# Minibinder interface with a Lachnospiraceae response regulatory domain-containing protein

The starting design is an 82-residue minibinder that meets its target, a response regulatory domain-containing protein from Lachnospiraceae, through a helix, a strand region and its chain ends. All structures and binding outcomes here are predictions from modeled complexes, not measurements.

Target sequence: MNSDLSDSIAEKTVSCLLIDDRQDKNWLVEVLKLFLYEEKEIELGCLNNEIDAINLAFDLGFRLIEIKPSLTRLKGTTKMLDLRKIMSSKEDSLFPFFFINIDDGIIADQYCGELLIYKKEKFDLITDILKRNNVKFHY

Starting binder: KKTRKQHIKARQERLEAVVKAAHEQAGRDYPGVNPDNLEQASPMQMTEITDGNFLAALTARDKKTGREYEARTKFPPYDYDA

On the binder's first helix, R4, H7 and I8 cover a patch formed by target L47, F98 and Y111. Binder R4 also forms a salt bridge with target E50, while binder R11 pairs with target D109 and E114. Binder M44 and M46 hydrogen-bond, backbone to backbone, with target strand residues C16 and V14, and binder Q40 and P43 rest against target Y139. In the binder's tail, Y80 and D81 engage the target loop around S70.

Each mutant is built on and compared with the baseline, the best design up to that point.

## The second strand and N-terminus

Consider I49L, which is predicted to improve binding. Neither side chain makes a lasting target contact from this position on the binder's second strand, and binder R4 loses its contact with target F98, so the contacts do not explain the gain. I49L enters the baseline.

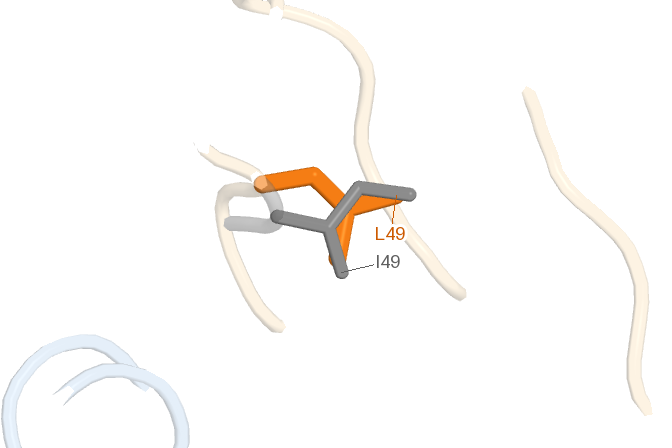
I49L is shown with the old side chain in gray and the new one in orange; target residues, blue in other close-ups, are too distant to appear. Throughout, dashed lines are the polar contacts of just the one model drawn; the discussion ignores those that don't recur across predictions.

K1Q+M46I+D51N: predicted binding improves over the baseline. At the binder's N-terminus, Q1 gains a hydrogen bond to the backbone of target P69. Binder I46 keeps the backbone pairing with target V14 but gives up methionine's packing against target C16 and L116, while neighboring binder Q45 gains a hydrogen bond to target S15. Binder loop position 51 stays out of contact. A β-branched isoleucine may steady the strand, but no substitution can be credited separately. All three carry forward.

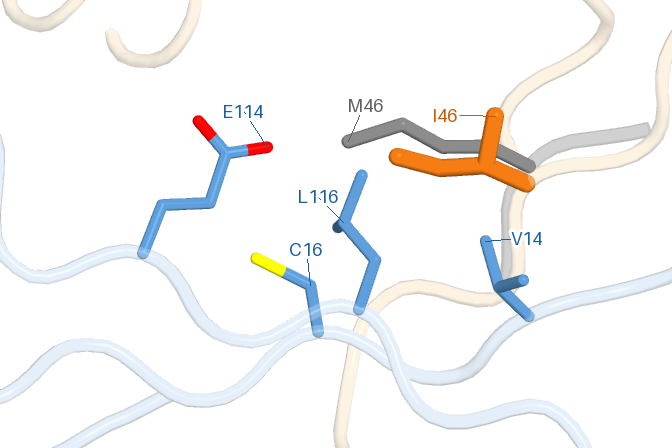
M46I is shown with target V14, C16, E114 and L116.

## The helix face and the end of the second strand

After R4A+I8T+L15N, the binder is expected to hold the target about as tightly as the baseline does. Alanine loses arginine's salt bridge to target E50 and hydrogen bonds to target S93 and P96, but lies against target F98 and Y111. Binder T8 still meets target Y111, and position 15 shifts from target E114 to L18. A new salt bridge between binder K5 and target D92 may offset the losses. The baseline stays.

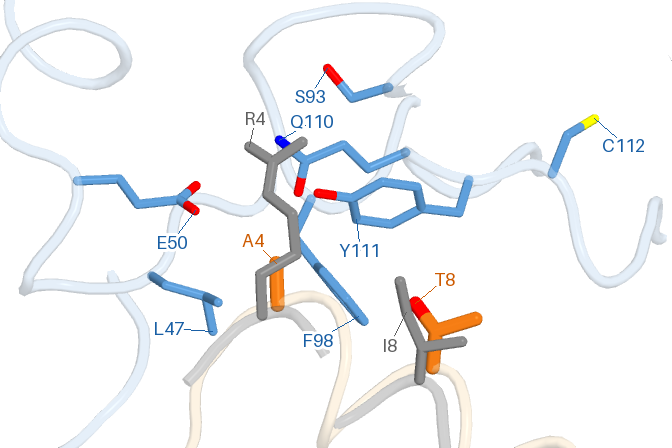
R4A and I8T are shown with target residues including E50, S93, F98 and Y111.

The computed change in binding for H7Y+I8W+L49N is a decrease. Binder Y7 retains histidine's contacts with target L47 and F98 and adds a hydrogen bond to target S70. However, the bulky W8 meets target G113 instead of Y111, and N49 loses the contact that leucine makes with target S8 in this baseline. Either change could contribute, and the mutant is set aside.

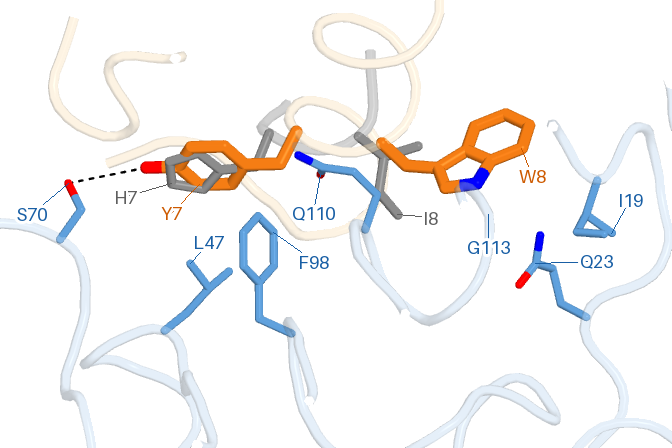
H7Y and I8W are shown with target residues including L47, S70, F98 and G113.

The likely effect of Q1I+L49T+T50V, as modeled, is weaker binding. Isoleucine cannot reproduce glutamine's side-chain hydrogen bonding, and the bond to target P69 disappears. Binder T49 only grazes target E11, while V50, in the following loop, loses both packing and backbone pairing with target S8. Binder Q45 also lets go of target S15, suggesting a looser strand edge. None of these substitutions is kept.

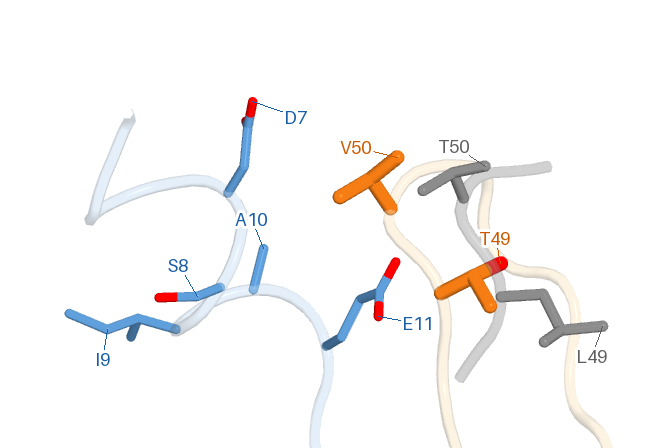
L49T and T50V are shown beside target D7 through E11.

## The termini and interface periphery

With D81V in place, predicted binding is weaker than for the baseline. The aspartate in the binder's tail lies against target P69 and hydrogen-bonds to both the backbone and side chain of target S70. Valine has no polar side-chain atoms and merely brushes that serine, which plausibly accounts for the decline. D81 stays.

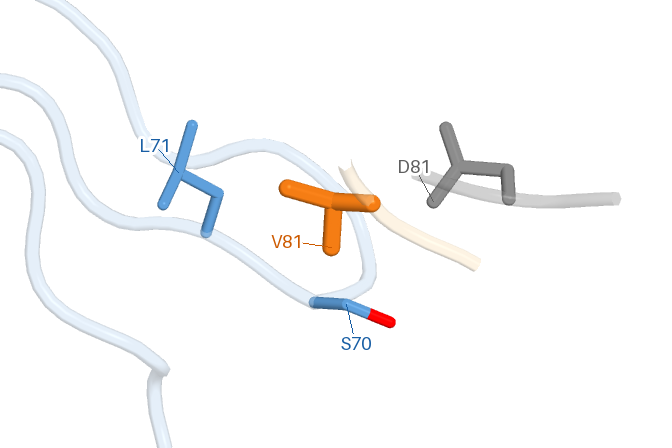
D81V is shown with target S70 and L71, with the old binder superimposed on the new pose.

Consider R14Q, which strengthens binding in the prediction. This position on the binder's first helix has no persistent target contact with either residue. Nearby, binder R11 loses its contact with target F98 and its salt bridge to target D109, so the contacts leave the improvement unexplained. R14Q joins the baseline.

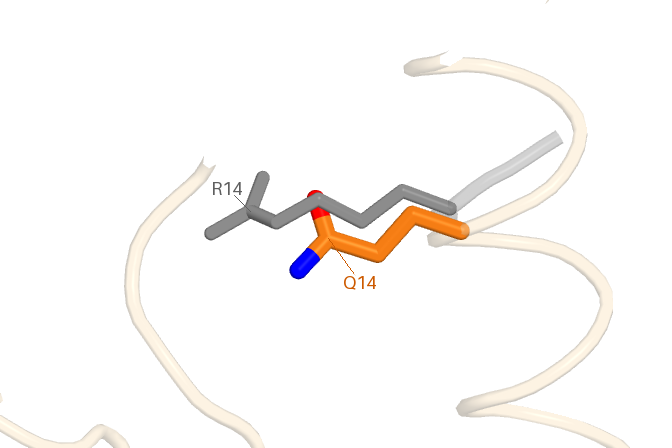
R14Q is shown with no target residue near enough to draw.

S42W: modeled binding deteriorates versus the baseline. Serine in this binder loop only skims target Y139, and the much larger tryptophan does no more. The ring earns no extra packing, although the contacts reveal no specific penalty. S42 is retained.

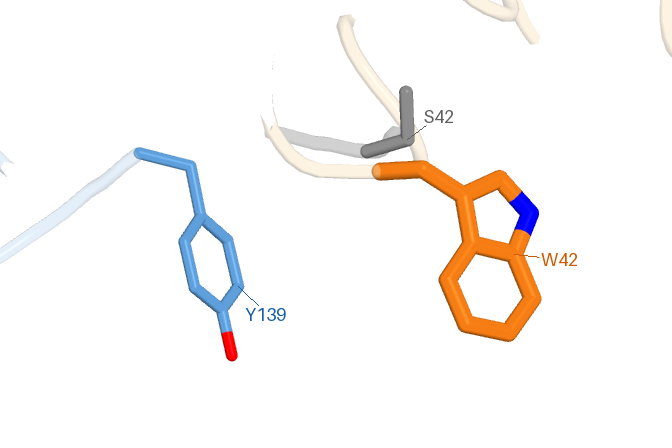
S42W is shown beside target Y139.

After Q1M, the binder's predicted grip is about the same as the baseline's. Binder Q1 now makes only glancing contact with target P69 and S70, whereas methionine settles against target N49 and S70. Packing at a potentially mobile chain end may be worth little. The baseline keeps Q1.

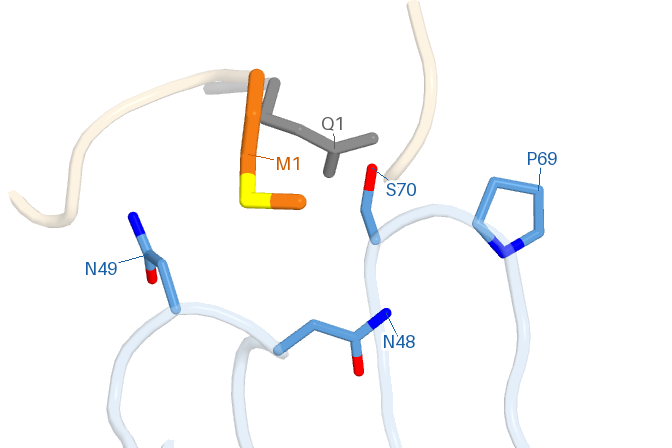
Q1M is shown with target N48, N49, P69 and S70.

For Y80W, the computed change in binding is essentially none. Both rings sit against target L71 and F98, although the mutant lacks the backbone hydrogen bond from this tail position to target S70. The hydrophobic patch appears to accept either aromatic residue. Y80 remains.

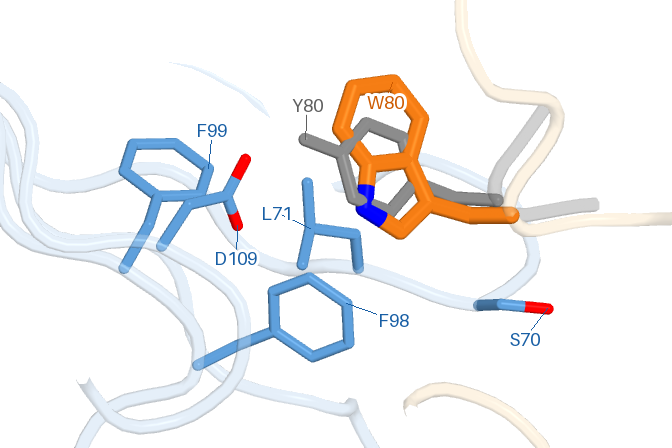
Y80W is shown with target S70, L71, F98, F99 and D109.

The expected effect of Q1L+K2S+L15Y is that binding gets weaker. Binder position 1 loses its faint contacts with target P69 and S70, and position 2 keeps only a light touch on target N49. On the helix, binder Y15 makes fuller contact with target L18 than leucine does. These modest changes identify no clear cause, and the baseline stands.

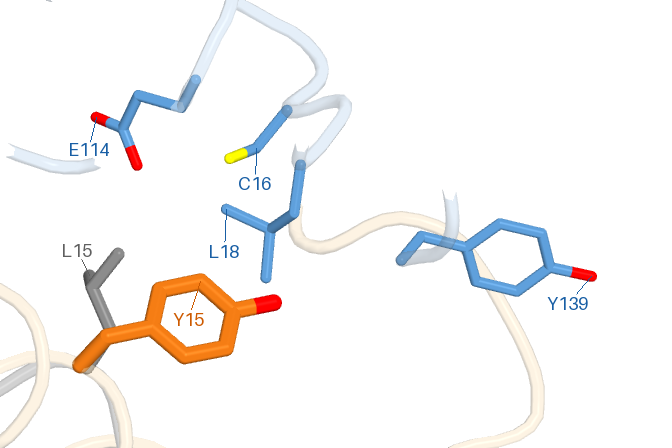
L15Y is shown with target C16, L18, E114 and Y139.

## The helix arginines and the strands

With R11A+E48Q+L49F in place, predicted binding is far weaker than for the baseline. Alanine removes binder R11's salt bridge to target E114 and its packing against target Q110. On the strand, binder Q48 gains backbone pairing with target K12, and position 49 moves from target I9 to S8. Losing a positive charge beside an acidic target residue is a plausible cause, but no mutant isolates it. The set is dropped.

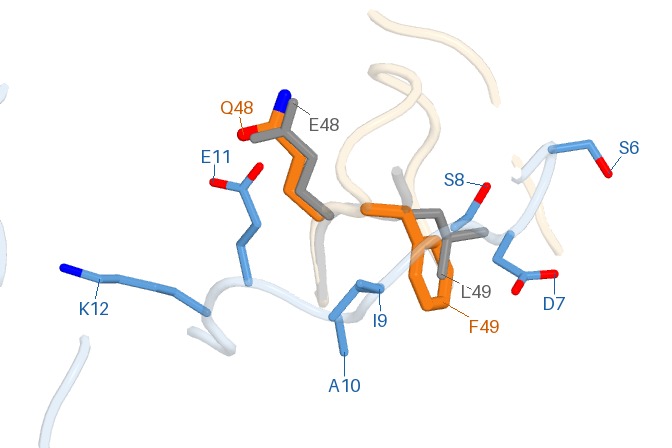
E48Q and L49F are shown along target S6 through K12.

Consider R4M, which is predicted to worsen binding. Methionine contacts target D92, S93, Q110 and Y111, but loses arginine's salt bridge to target E50 and hydrogen bond to target S93. Nonpolar packing apparently does not replace those interactions. R4 stays.

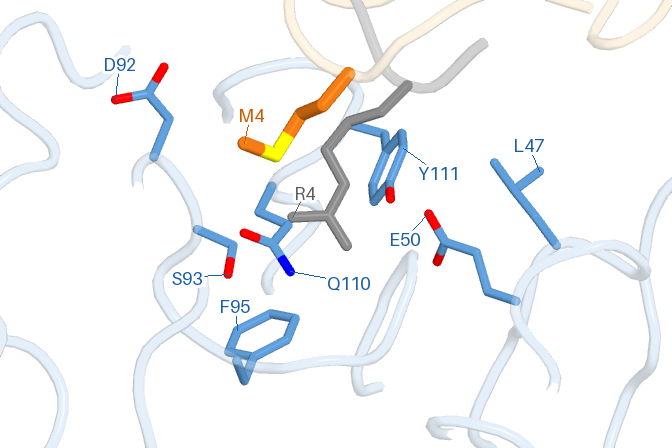
R4M is shown with target residues including E50, D92, S93 and Y111.

Q40E: computed binding falls below the baseline. Glutamine on the binder's first strand rests against target Y139, whereas glutamate scarcely reaches it. The side chains are similar in size, so the negative charge may be unwelcome beside this residue, the last of the modeled target chain. Q40 is kept.

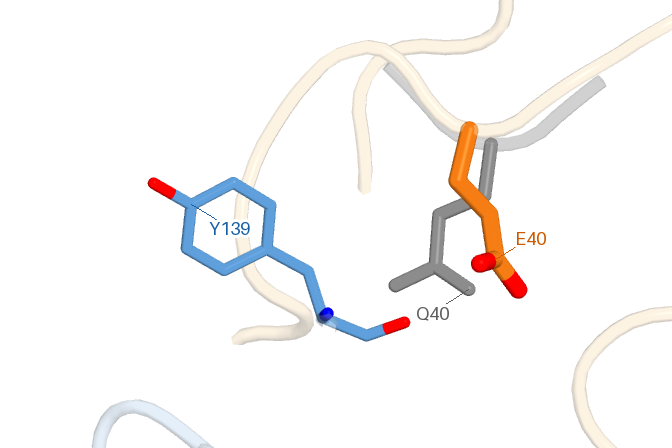
Q40E is shown beside target Y139.

After R4L, the binder is predicted to hold on more loosely than the baseline does. Leucine touches target S93 and Y111 but supplies none of arginine's polar bonds. Binder I8 also loses target Y111, and binder D81 loses its contacts with target P69 and the S70 backbone, suggesting that the disturbance spreads. The baseline is unchanged.

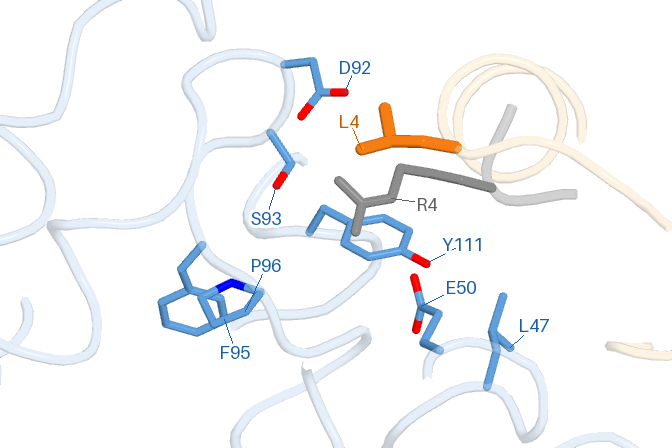
R4L is shown with target residues including E50, S93, P96 and Y111.

The modeled change in binding for R4M+I8Y+S42Y is a large decrease. Methionine again forfeits the bonds to target E50 and S93. Binder Y8 keeps contact with target R22 but leaves target Y111 for G113, adding a hydrogen bond to the backbone of target I19. Binder Y42, like serine, only grazes target Y139. Because R4M alone costs less, one or both tyrosines probably add to the loss. Nothing carries forward.

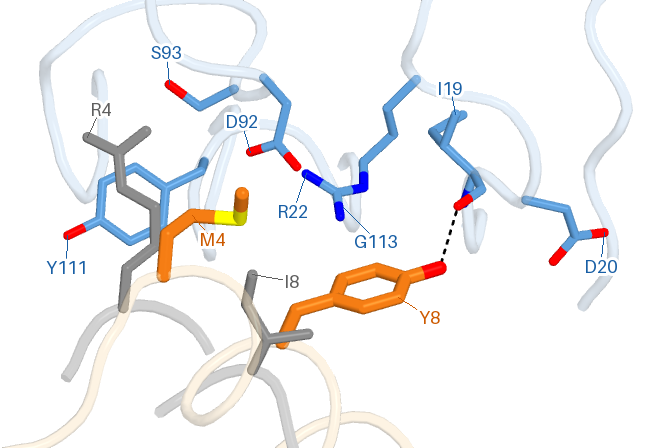
R4M and I8Y are shown with target residues including I19, R22, S93, Y111 and G113.

The likely effect of R4I+I46Q+E48R is weaker binding, according to the prediction. Of arginine's partners, binder I4 retains only target Y111. Binder Q46 keeps its backbone pairing with target V14 and adds a hydrogen bond to target E114, while binder R48 pairs with the backbone of target A10 and E11. Meanwhile, binder I8 and Q45 lose target Y111 and S15, respectively. The new bonds seem insufficient to cover the losses, and the mutant is not adopted.

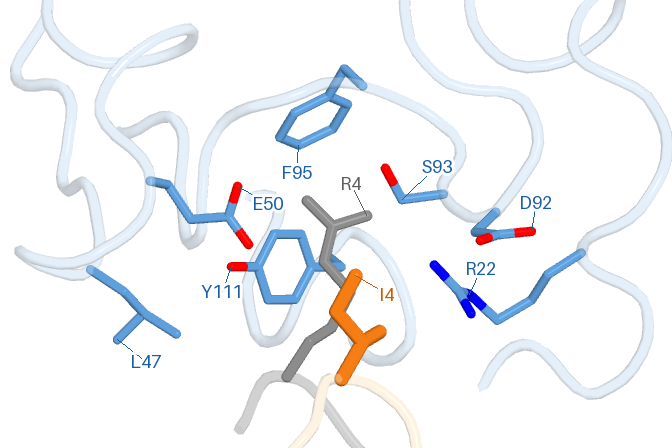
R4I is shown with target residues including L47, E50, S93 and Y111.

## The whole interface

The best design of the series carries K1Q+R14Q+M46I+I49L+D51N. Its predicted binding is far better than the starting design's, and its interface is modeled with confidence.

Final binder: QKTRKQHIKARQEQLEAVVKAAHEQAGRDYPGVNPDNLEQASPMQITELTNGNFLAALTARDKKTGREYEARTKFPPYDYDA

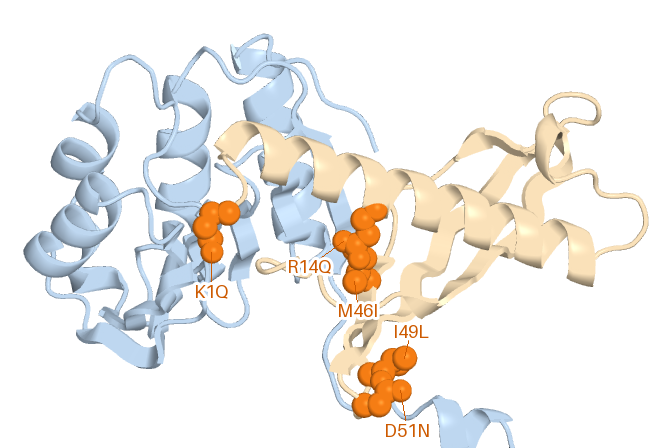
The final complex is shown with the target in pale blue, the binder in pale orange and side chains that differ from the start as orange spheres.

On the binder's helix, the predictions favor arginine at position 4, facing target E50 and S93. Methionine and leucine do worse there, while alanine is tolerated in a combination where another salt bridge appears. R11, facing target E114, also looks worth keeping, although that evidence comes from a combined mutant. Between them, binder H7 covers target L47 and F98, and position 8 appears to suit a modest side chain that stays against target Y111.

Along the binder's strand region, the favored arrangement pairs the backbones of M44, I46 and T50 with target C16, V14 and S8. Polar binder residues Q45 and T47 bond to target S15 and T13, while uncharged Q40 and P43 meet target Y139. In the binder's tail, the predictions accept tyrosine or tryptophan at 80 and favor hydrogen-bonding aspartate at 81. They also prefer binder Q14 and L49 to the starting residues, for reasons the contacts do not show.

The binder substitutions that the predictions most clearly discourage are larger aliphatic residues at 4, glutamate at 40, tryptophan at 42 and valine at 81. Large aromatics at 8 and replacements for leucine at 49 also deserve caution, though they appear only alongside other substitutions.